Biochemist: The nanobody covers a patch of helix and neighbouring loops on a Vibrio response regulator.

The target's sequence is: NKRTIMVVDDNESLRKFTAMLLEKQGFEVIQTEDGQQAISALDTNDIDLILMDIEMPVMDGVETSRRIRVSNKPYASVPIIAHTGDSSPVTLDKIGSSGMSDFIVKPADKNRLFDKIANWI

The starting binder is: EVQLVESGGGLVQPGGSLRLSCAASDYTFSIYLMGWYRQAPGKGREFVAAINIFGITAYADSVKGRFTISRDNSKNTVYLQMNSLRAEDTAVYYCAAVVLSNFSKNYWGQGTQVTVSS

Computed backbone of the complex, before any changes:
């Protein structure tokens, strides 16, 4: 049963590298570059989990998670794992208050990433 | 600020080999991910290969088995060994890097031309 993960990250190299690791592990991957693209992709795709960068232009990950959670859409409860380079208490509080499911700190080795994902799908 | 300088491009016959190098000039940053993209005339830029700080590599399907990426941390340099080159490998090859201190920034080199032609 092939699961679909959306990788949301504005950094082209990091986004593509992450997607390739996930694809090698057997996932289908949808890549988006900001929160607005992420929501548009949710409207047109069945997505099992979102790996969400926090620091993005246009619409950051905190606002994106908030919008997803308050939507009246089937995907409102989709697992969202924050993928953050900033583990400060302020950022972790924002992750929690925006309704994200979990977090992983950049840089994460692939096994840590896969273990986090397995907890939620 | 990280500066990336590519070298090693050139003209080569089909079936030939080239080795690209990309050196990062600023040792005050730890580089998380280095890799290569390419852009053929009239086409979008496509991912070729990358290697991260943990030594994990990823390759586009079109180059698997023919291209090998490696890094030399003592020189802040990444290499792309390109074997069994084909006409469709003709492109400008760009080095890219992501540093540990700023995961939002993707640094790009100026590009080096690879031309595969008989």
């Amino acid at each position: 049963n092939k699961r679909t993960i959306m990788v949301v990250d504005d950094n082209e190299s990091l986004r593509k590298f992450t997607a390739m690791l996930l694809e090698k592990q057997g996932f289908e991957v949808i890549q988006t570059e900001d929160g607005q693209q992420a929501i548009s992709a949710l409207d047109t795709n069945d997505i099992d989990l979102i790996l969400m960068d926090i620091e993005m232009p246009v619409m950051d990950g905190v606002e994106t998670s908030r919008r997803i959670r308050v939507s009246n859409k089937p995907y409102a409860s989709v697992p969202i794992i924050a993928h953050t380079g900033d583990s400060s208490p302020v950022t972790l509080d924002k992750i929690g208050s925006s309704g994200m499911s979990d977090f992983i700190v950049k840089p994460a080795d692939k096994n840590r990433l896969f273990d986090k994902i397995a907890n939620w799908i | 600020e990280v500066q990336l300088v590519e070298s090693g491009g050139g003209l080569v016959q089909p079936g030939g080999s080239l080795r690209l190098s990309c050196a990062a000039s600023d040792y005050t940053f730890s580089i998380y991910l280095m890799g290569w993209y390419r852009q053929a005339p009239g086409k979008g830029r496509e991912f070729v290969a990358a290697i991260n700080i943990f030594g994990i590599t990823a390759y586009a399907d079109s180059v698997k088995g023919r291209f090998t990426i490696s890094r030399d941390n003592s020189k802040n340099t990444v290499y792309l060994q390109m074997n069994s080159l084909r006409a469709e490998d003709t492109a400008v090859y760009y080095c890219a890097a992501v540093v540990l201190s700023n995961f939002s920034k993707n640094y790009w080199g100026q590009g080096t031309q690879v031309t595969v032609s008989s």

What does that surface offer?

Structural biologist: The target's helix presents S13 and hydrophobic L14, F17 and M20. Its loops contribute N11, E55, G85, K106, P107 and D109, with K110 alongside. All the structures and outcomes here are computed predictions about the interface, not measurements.

Biochemist: Each variant builds on the best design so far. Does Y32R/F54N leave the binder's affinity intact?

Structural biologist: No, predicted affinity drops sharply. The binder's Y32 lies against target L14 and P107, and its F54 against target D109. With both rings replaced, no reliable binding pose emerges, perhaps because their broad contact surfaces are gone.

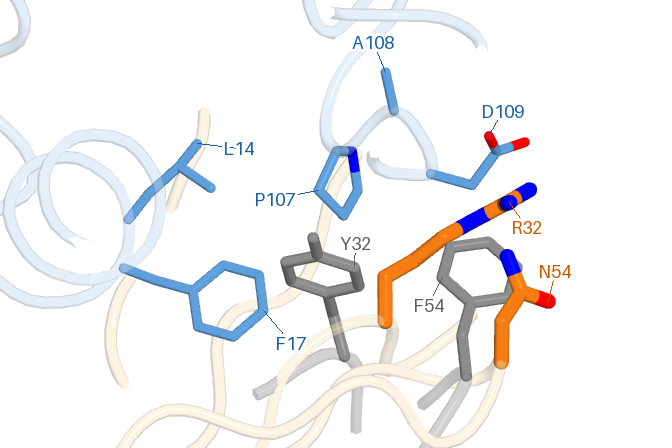
Y32R/F54N near target L14, P107 and D109, with old side chains gray, new ones orange and target residues blue. Each close-up shows one of several predicted models, with close polar atoms joined by dashes; only those that persist from model to model count as bonds in the text.

Biochemist: Is binding better after N52T/I56K, or not?

Structural biologist: Not better; it's predicted to be far worse. Both original CDR2 residues touch target F17, and the variant can't be placed with confidence. The new lysine may be repelled by target K110.

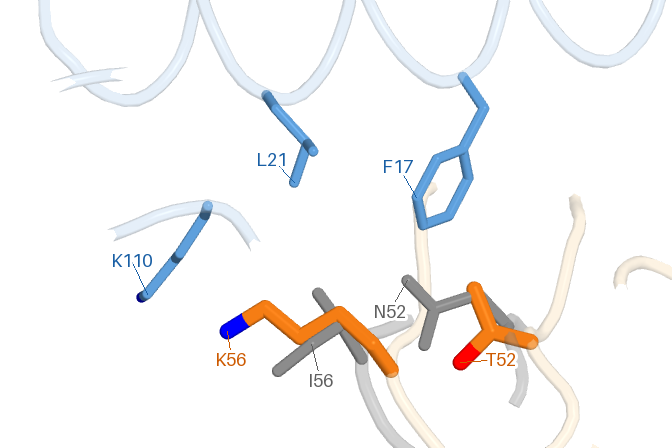
N52T/I56K near target F17, L21 and K110.

Biochemist: Could L33W/N52V/I56Q/F103Q boost binding?

Structural biologist: No, it likely reduces binding greatly, and the predicted pose is uncertain. The binder's L33, N52 and I56 normally meet target F17, while its F103 reaches target L14 and several loops. No single mutation can take the blame.

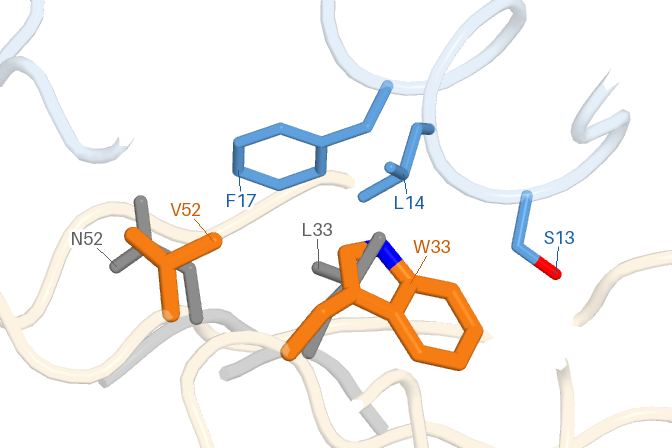
L33W/N52V near target S13, L14 and F17.

Biochemist: Would L33W/S104E be a stronger or a weaker candidate?

Structural biologist: Much weaker, it seems, with no dependable modelled pose. Tryptophan may crowd the leucine's site against target S13, L14 and F17. The binder's S104 grazes target D10 and E55, where glutamate could face repulsion.

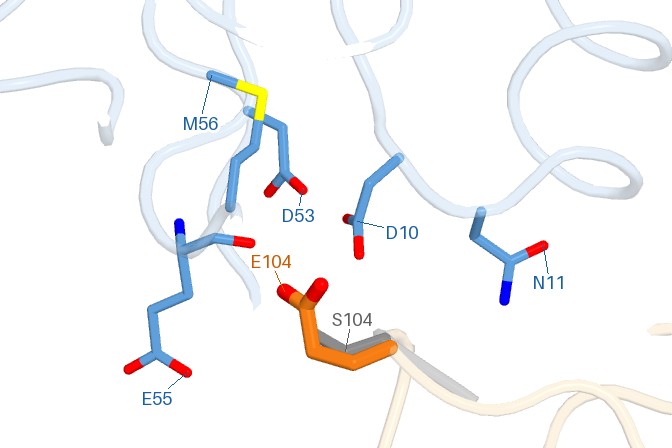
S104E near target D10, N11 and E55.

Biochemist: Does L33M/F54M leave affinity intact?

Structural biologist: No, computed affinity falls steeply, and the binder's placement is unclear. Both positions stay hydrophobic, so the shape of the branched leucine or the flat ring may matter.

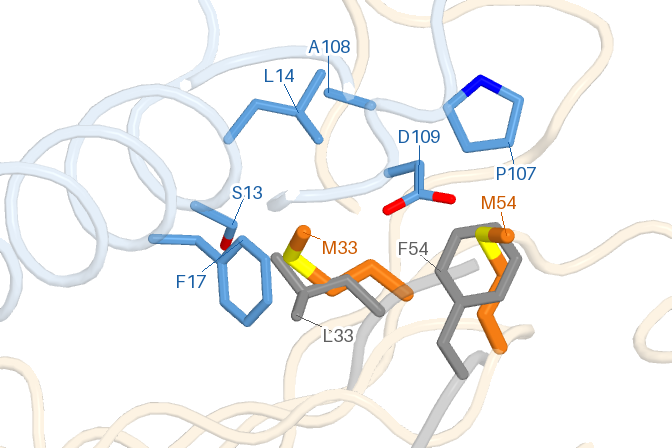
L33M/F54M near target L14, F17 and D109.

Biochemist: Is binding better after L100I/N102Y?

Structural biologist: It's predicted to be far worse. In CDR3, L100 rests against target P107, while the binder's N102 has no lasting contact. Without a trustworthy new pose, the cause stays open.

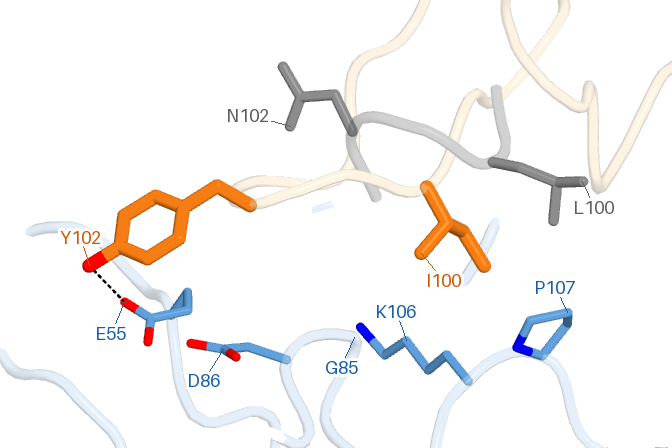
L100I/N102Y near target E55, K106 and P107.

Biochemist: Could N52T/I56E boost binding?

Structural biologist: No, predicted binding stays about level. Threonine keeps the contact with target F17. Glutamate hydrogen-bonds to the backbone of target K110 but sits near the like-charged D109, possibly cancelling the gain. This differs from N52T/I56K only at position 56, which points to lysine as the problem there.

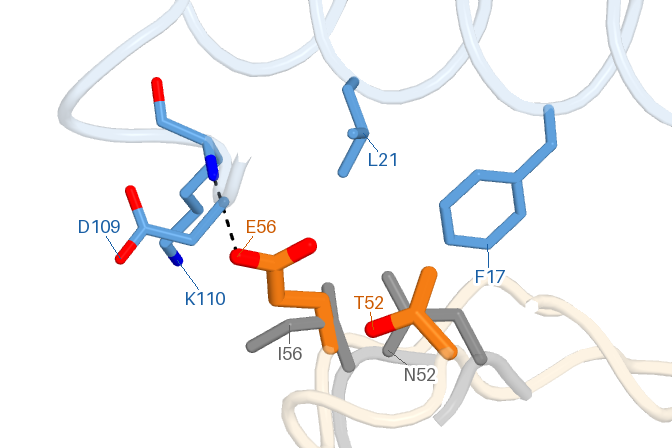
N52T/I56E near target F17, D109 and K110.

Biochemist: Would N52D/I56N be stronger or weaker?

Structural biologist: Stronger in the predictions, so it replaces the starting design as the best so far. The binder's D52 still meets target F17, while its N56 moves from F17 to K110, where a small polar amide may suit the charged surroundings. CDR3 contacts also shift, and binder R45 loses its salt bridge to target E12. Neither mutation is isolated.

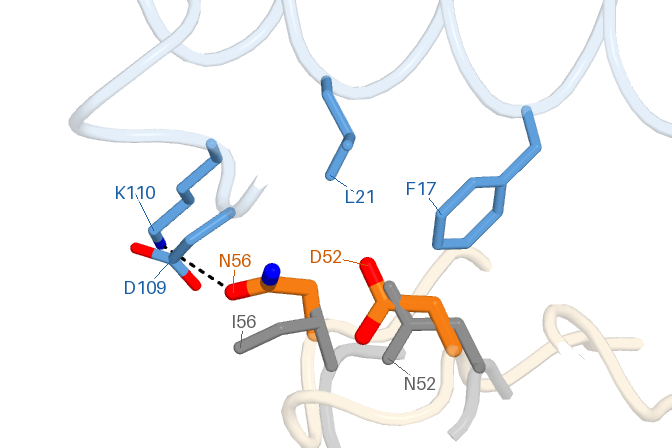
N52D/I56N near target F17, D109 and K110.

Biochemist: Does N102F/S104A leave affinity intact?

Structural biologist: Yes, expected affinity is about the same, and the pair isn't kept. Binder position 102 only brushes target E55 either way. Alanine retains target N11 and adds L14, and binder N106 gains a hydrogen bond to target S13, without clear benefit.

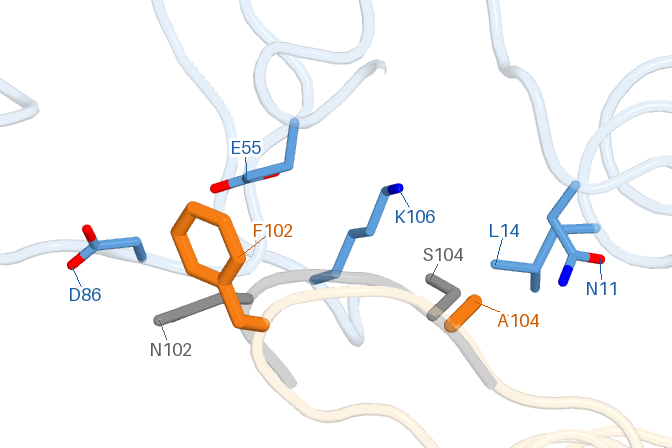
N102F/S104A near target N11, L14 and E55.

Biochemist: Is binding better after A58R/S101Q, or not?

Structural biologist: Not better. Modelled binding is far worse, with no convincing pose. The binder's A58 nestles against target F17 and M20, probably a poor place for a long, charged arginine. Its S101 has no regular partner, though that mutation could contribute too.

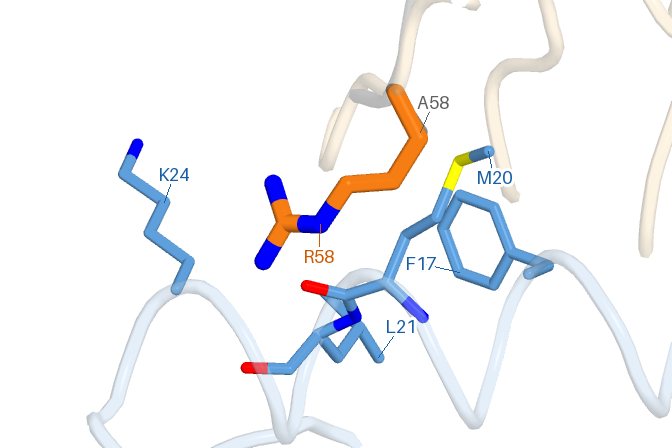
A58R near target F17, M20 and K24.

Biochemist: Could N102S/S104G boost binding?

Structural biologist: No, it's expected to reduce binding. Binder position 102 still skims target E55, and glycine trades serine's packing against target N11 for a backbone hydrogen bond. Those contacts don't clearly explain the loss.

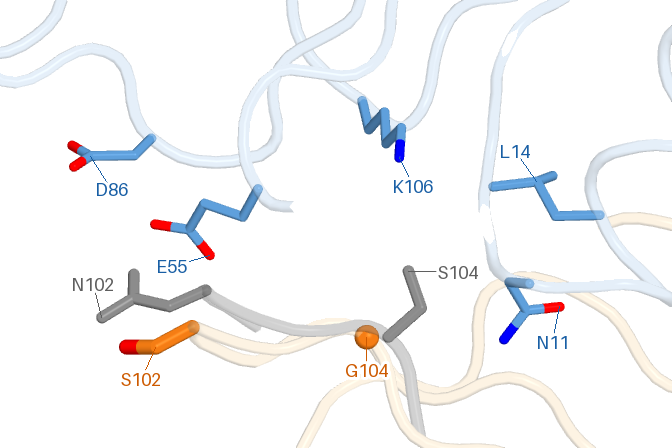
N102S/S104G near target N11 and E55.

Biochemist: Would L100I/F103G be a stronger or a weaker candidate?

Structural biologist: Stronger, the prediction suggests, and both mutations carry forward. Isoleucine keeps target K106 but loses P107. The binder's F103, by now against target E55, becomes a glycine with no persistent contact, and its S104 gains a hydrogen bond to target N11. Removing the ring may let CDR3 settle differently, though the two mutations share the credit.

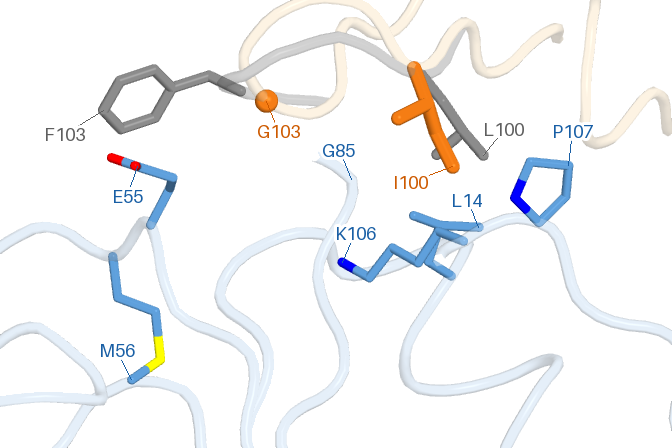
L100I/F103G near target E55, K106 and P107.

Biochemist: Does N56D/N102Y leave affinity intact?

Structural biologist: No, predicted affinity drops. Aspartate forms a salt bridge with target K110 but loses asparagine's hydrogen bond to target D109, and tyrosine only grazes target E55. An amide can donate a hydrogen bond to that acid, whereas another carboxylate may be repelled. The tyrosine could also be costly.

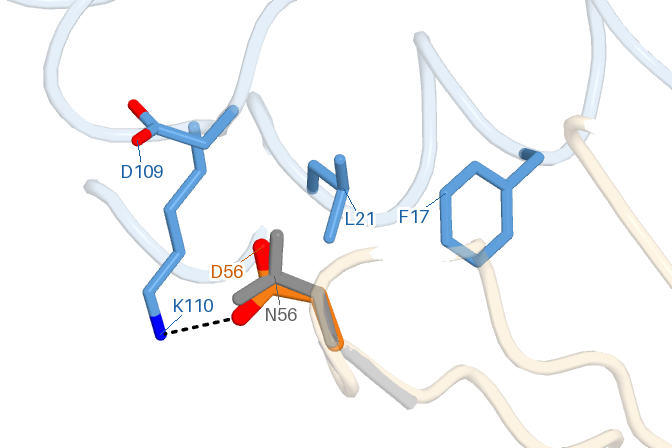
N56D near target D109 and K110.

Biochemist: Is binding better after L33A/V98L?

Structural biologist: No, computed binding is far worse, and the pose is unresolved. Alanine may leave a gap against the target helix, while leucine may crowd target L14, which the valine already touches.

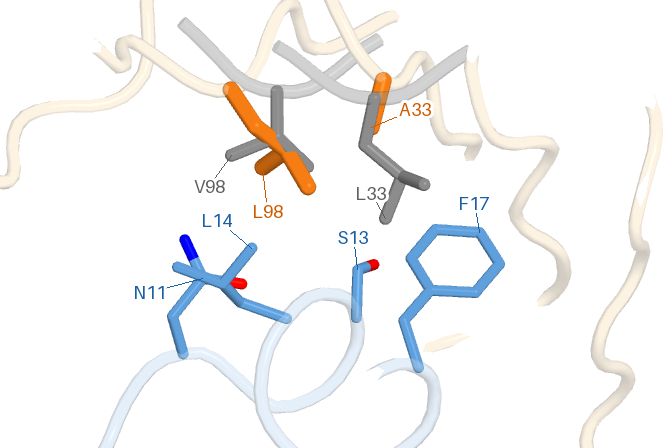
L33A/V98L near target S13, L14 and F17.

Biochemist: Could Y32N/L33S/D52N/N106G boost binding?

Structural biologist: No, a large loss is predicted, with no reliable placement. The variant shrinks two side chains covering target L14 and removes the binder's N106 amide, which hydrogen-bonds to target N11 and S13. Any of these, or the reversion beside target F17, could contribute.

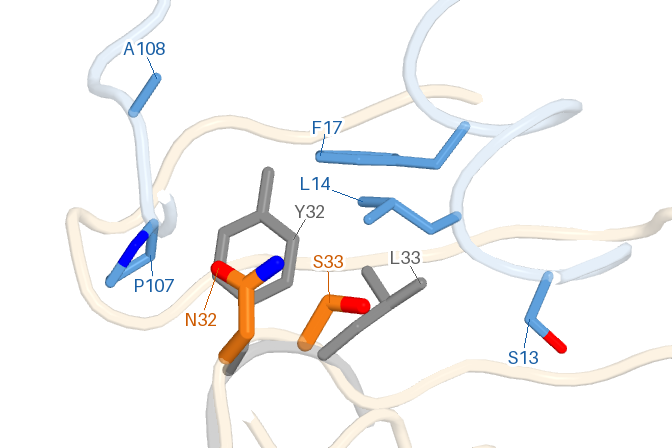
Y32N/L33S near target L14, F17 and P107.

Biochemist: Would Y32R/Y59F be stronger or weaker?

Structural biologist: Much weaker, as modelled. Arginine keeps target P107 but loses L14, while binder position 59 stays marginal to target M20. The binder's F54 also leaves target P107, and its N56 and S104 lose their hydrogen bonds. Losing the ring at 32 seems the likelier cause.

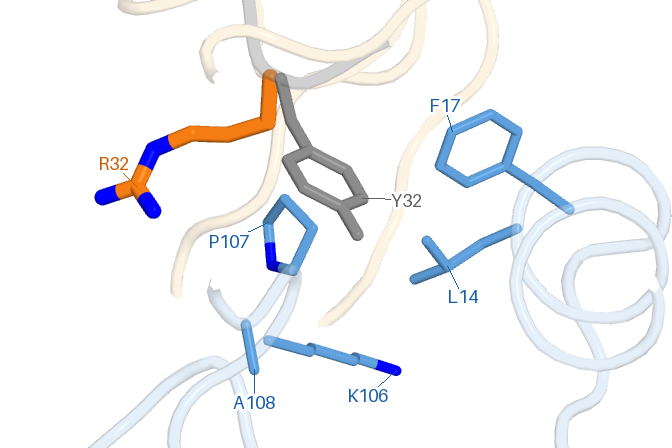
Y32R near target L14 and P107.

Biochemist: Does F29V/T57A/I100V/N102G leave affinity intact?

Structural biologist: Predicted affinity actually increases, making this the best design so far. The binder's G102 gains a backbone-to-backbone hydrogen bond with target G85, and its G103 backbone bonds to target E55. Adjacent glycines may allow a bend that brings the main chain closer. The other mutations preserve the existing pattern: V100 meets target K106, the A57 backbone bonds to target K24, and V29 stays off the interface. Their contributions can't be separated.

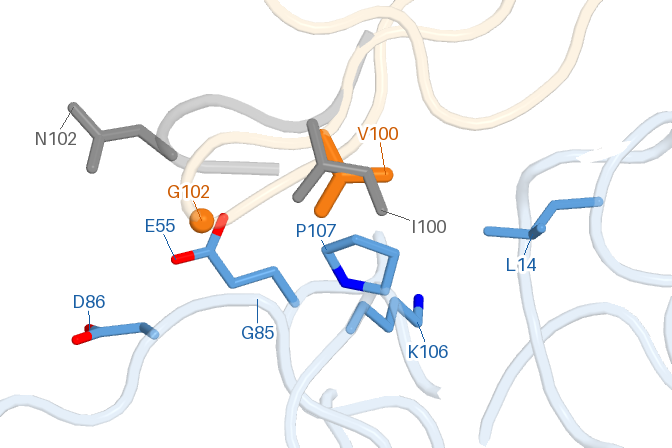
I100V/N102G near target E55, G85 and K106.

Biochemist: Is binding better after Y32Q/L33Y/I51L/S101L, or not?

Structural biologist: Not better; the prediction is far worse. Glutamine loses target L14, and the new tyrosine loses target S13, although binder Y37 gains contacts there. Binder position 51 still skims target F17, and 101 loses its faint touch on target G85. The CDR1 pair looks the more likely cause.

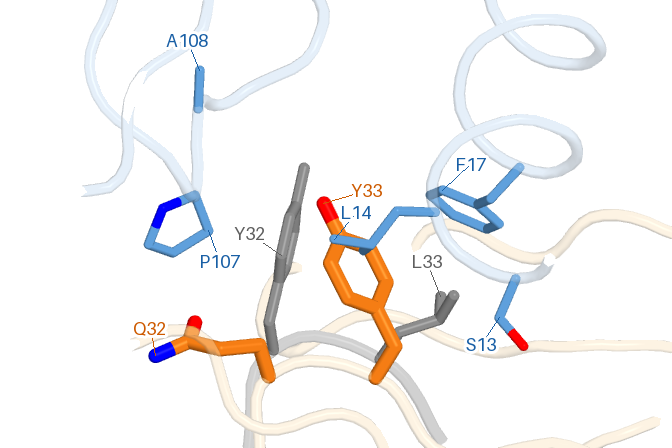
Y32Q/L33Y near target S13, L14 and F17.

Biochemist: Could L33V/V100D boost binding?

Structural biologist: No, expected binding falls sharply. Aspartate gains a salt bridge with target K106, but the shorter valine at 33 keeps only target F17, losing S13 and L14. Binder G103 also loses its bond to target E55. The charge pair apparently can't compensate.

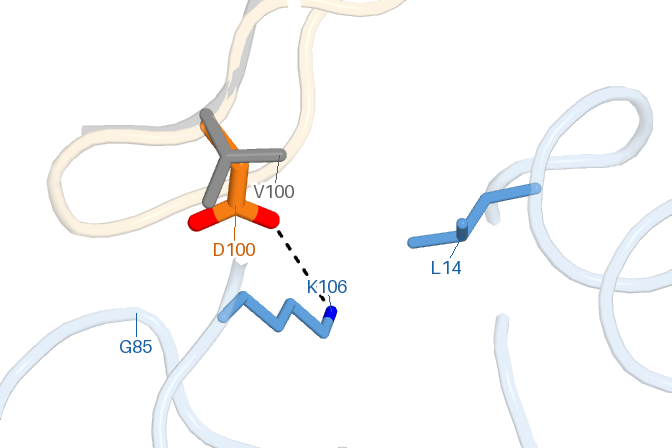
V100D near target L14, G85 and K106.

Biochemist: Which design is best overall?

Structural biologist: The one carrying F29V/N52D/I56N/T57A/L100V/N102G/F103G relative to the start. It's predicted to bind far better, with a confidently modelled interface.

Its sequence is: EVQLVESGGGLVQPGGSLRLSCAASDYTVSIYLMGWYRQAPGKGREFVAAIDIFGNAAYADSVKGRFTISRDNSKNTVYLQMNSLRAEDTAVYYCAAVVVSGGSKNYWGQGTQVTVSS

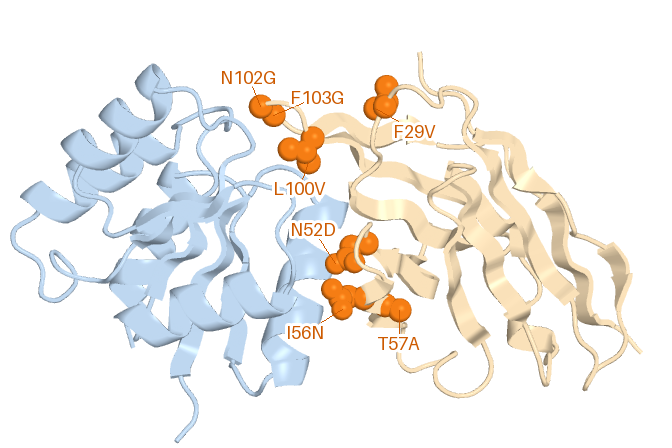
The final complex, with the target pale blue, the binder pale orange and side chains that differ from the start as orange spheres.

Biochemist: What does this target want from a binder?

Structural biologist: The predictions favor close-fitting hydrophobic cover: binder Y32 against target L14 and P107, binder L33 against target S13, L14 and F17, and binder F54 along target P107 to D109. Every variant altering those three fares far worse, though always with more than one mutation. The binder's small A50 and A58 and aromatic F47 complete the cover of target F17 and M20.

Around that core, they favor hydrogen bonds: a neutral amide at binder position 56 beside target D109 and K110, and binder Y37 and N106 toward target S13. In CDR3, they favor a compact hydrophobic residue at 100 and glycines at 102 and 103, whose backbones reach target G85 and E55.

They argue against lysine at binder position 56, and probably against resizing 33 or putting a bulky charge at 58. A new salt bridge is no guarantee either: both variants that gain one with a target lysine are predicted to bind less well.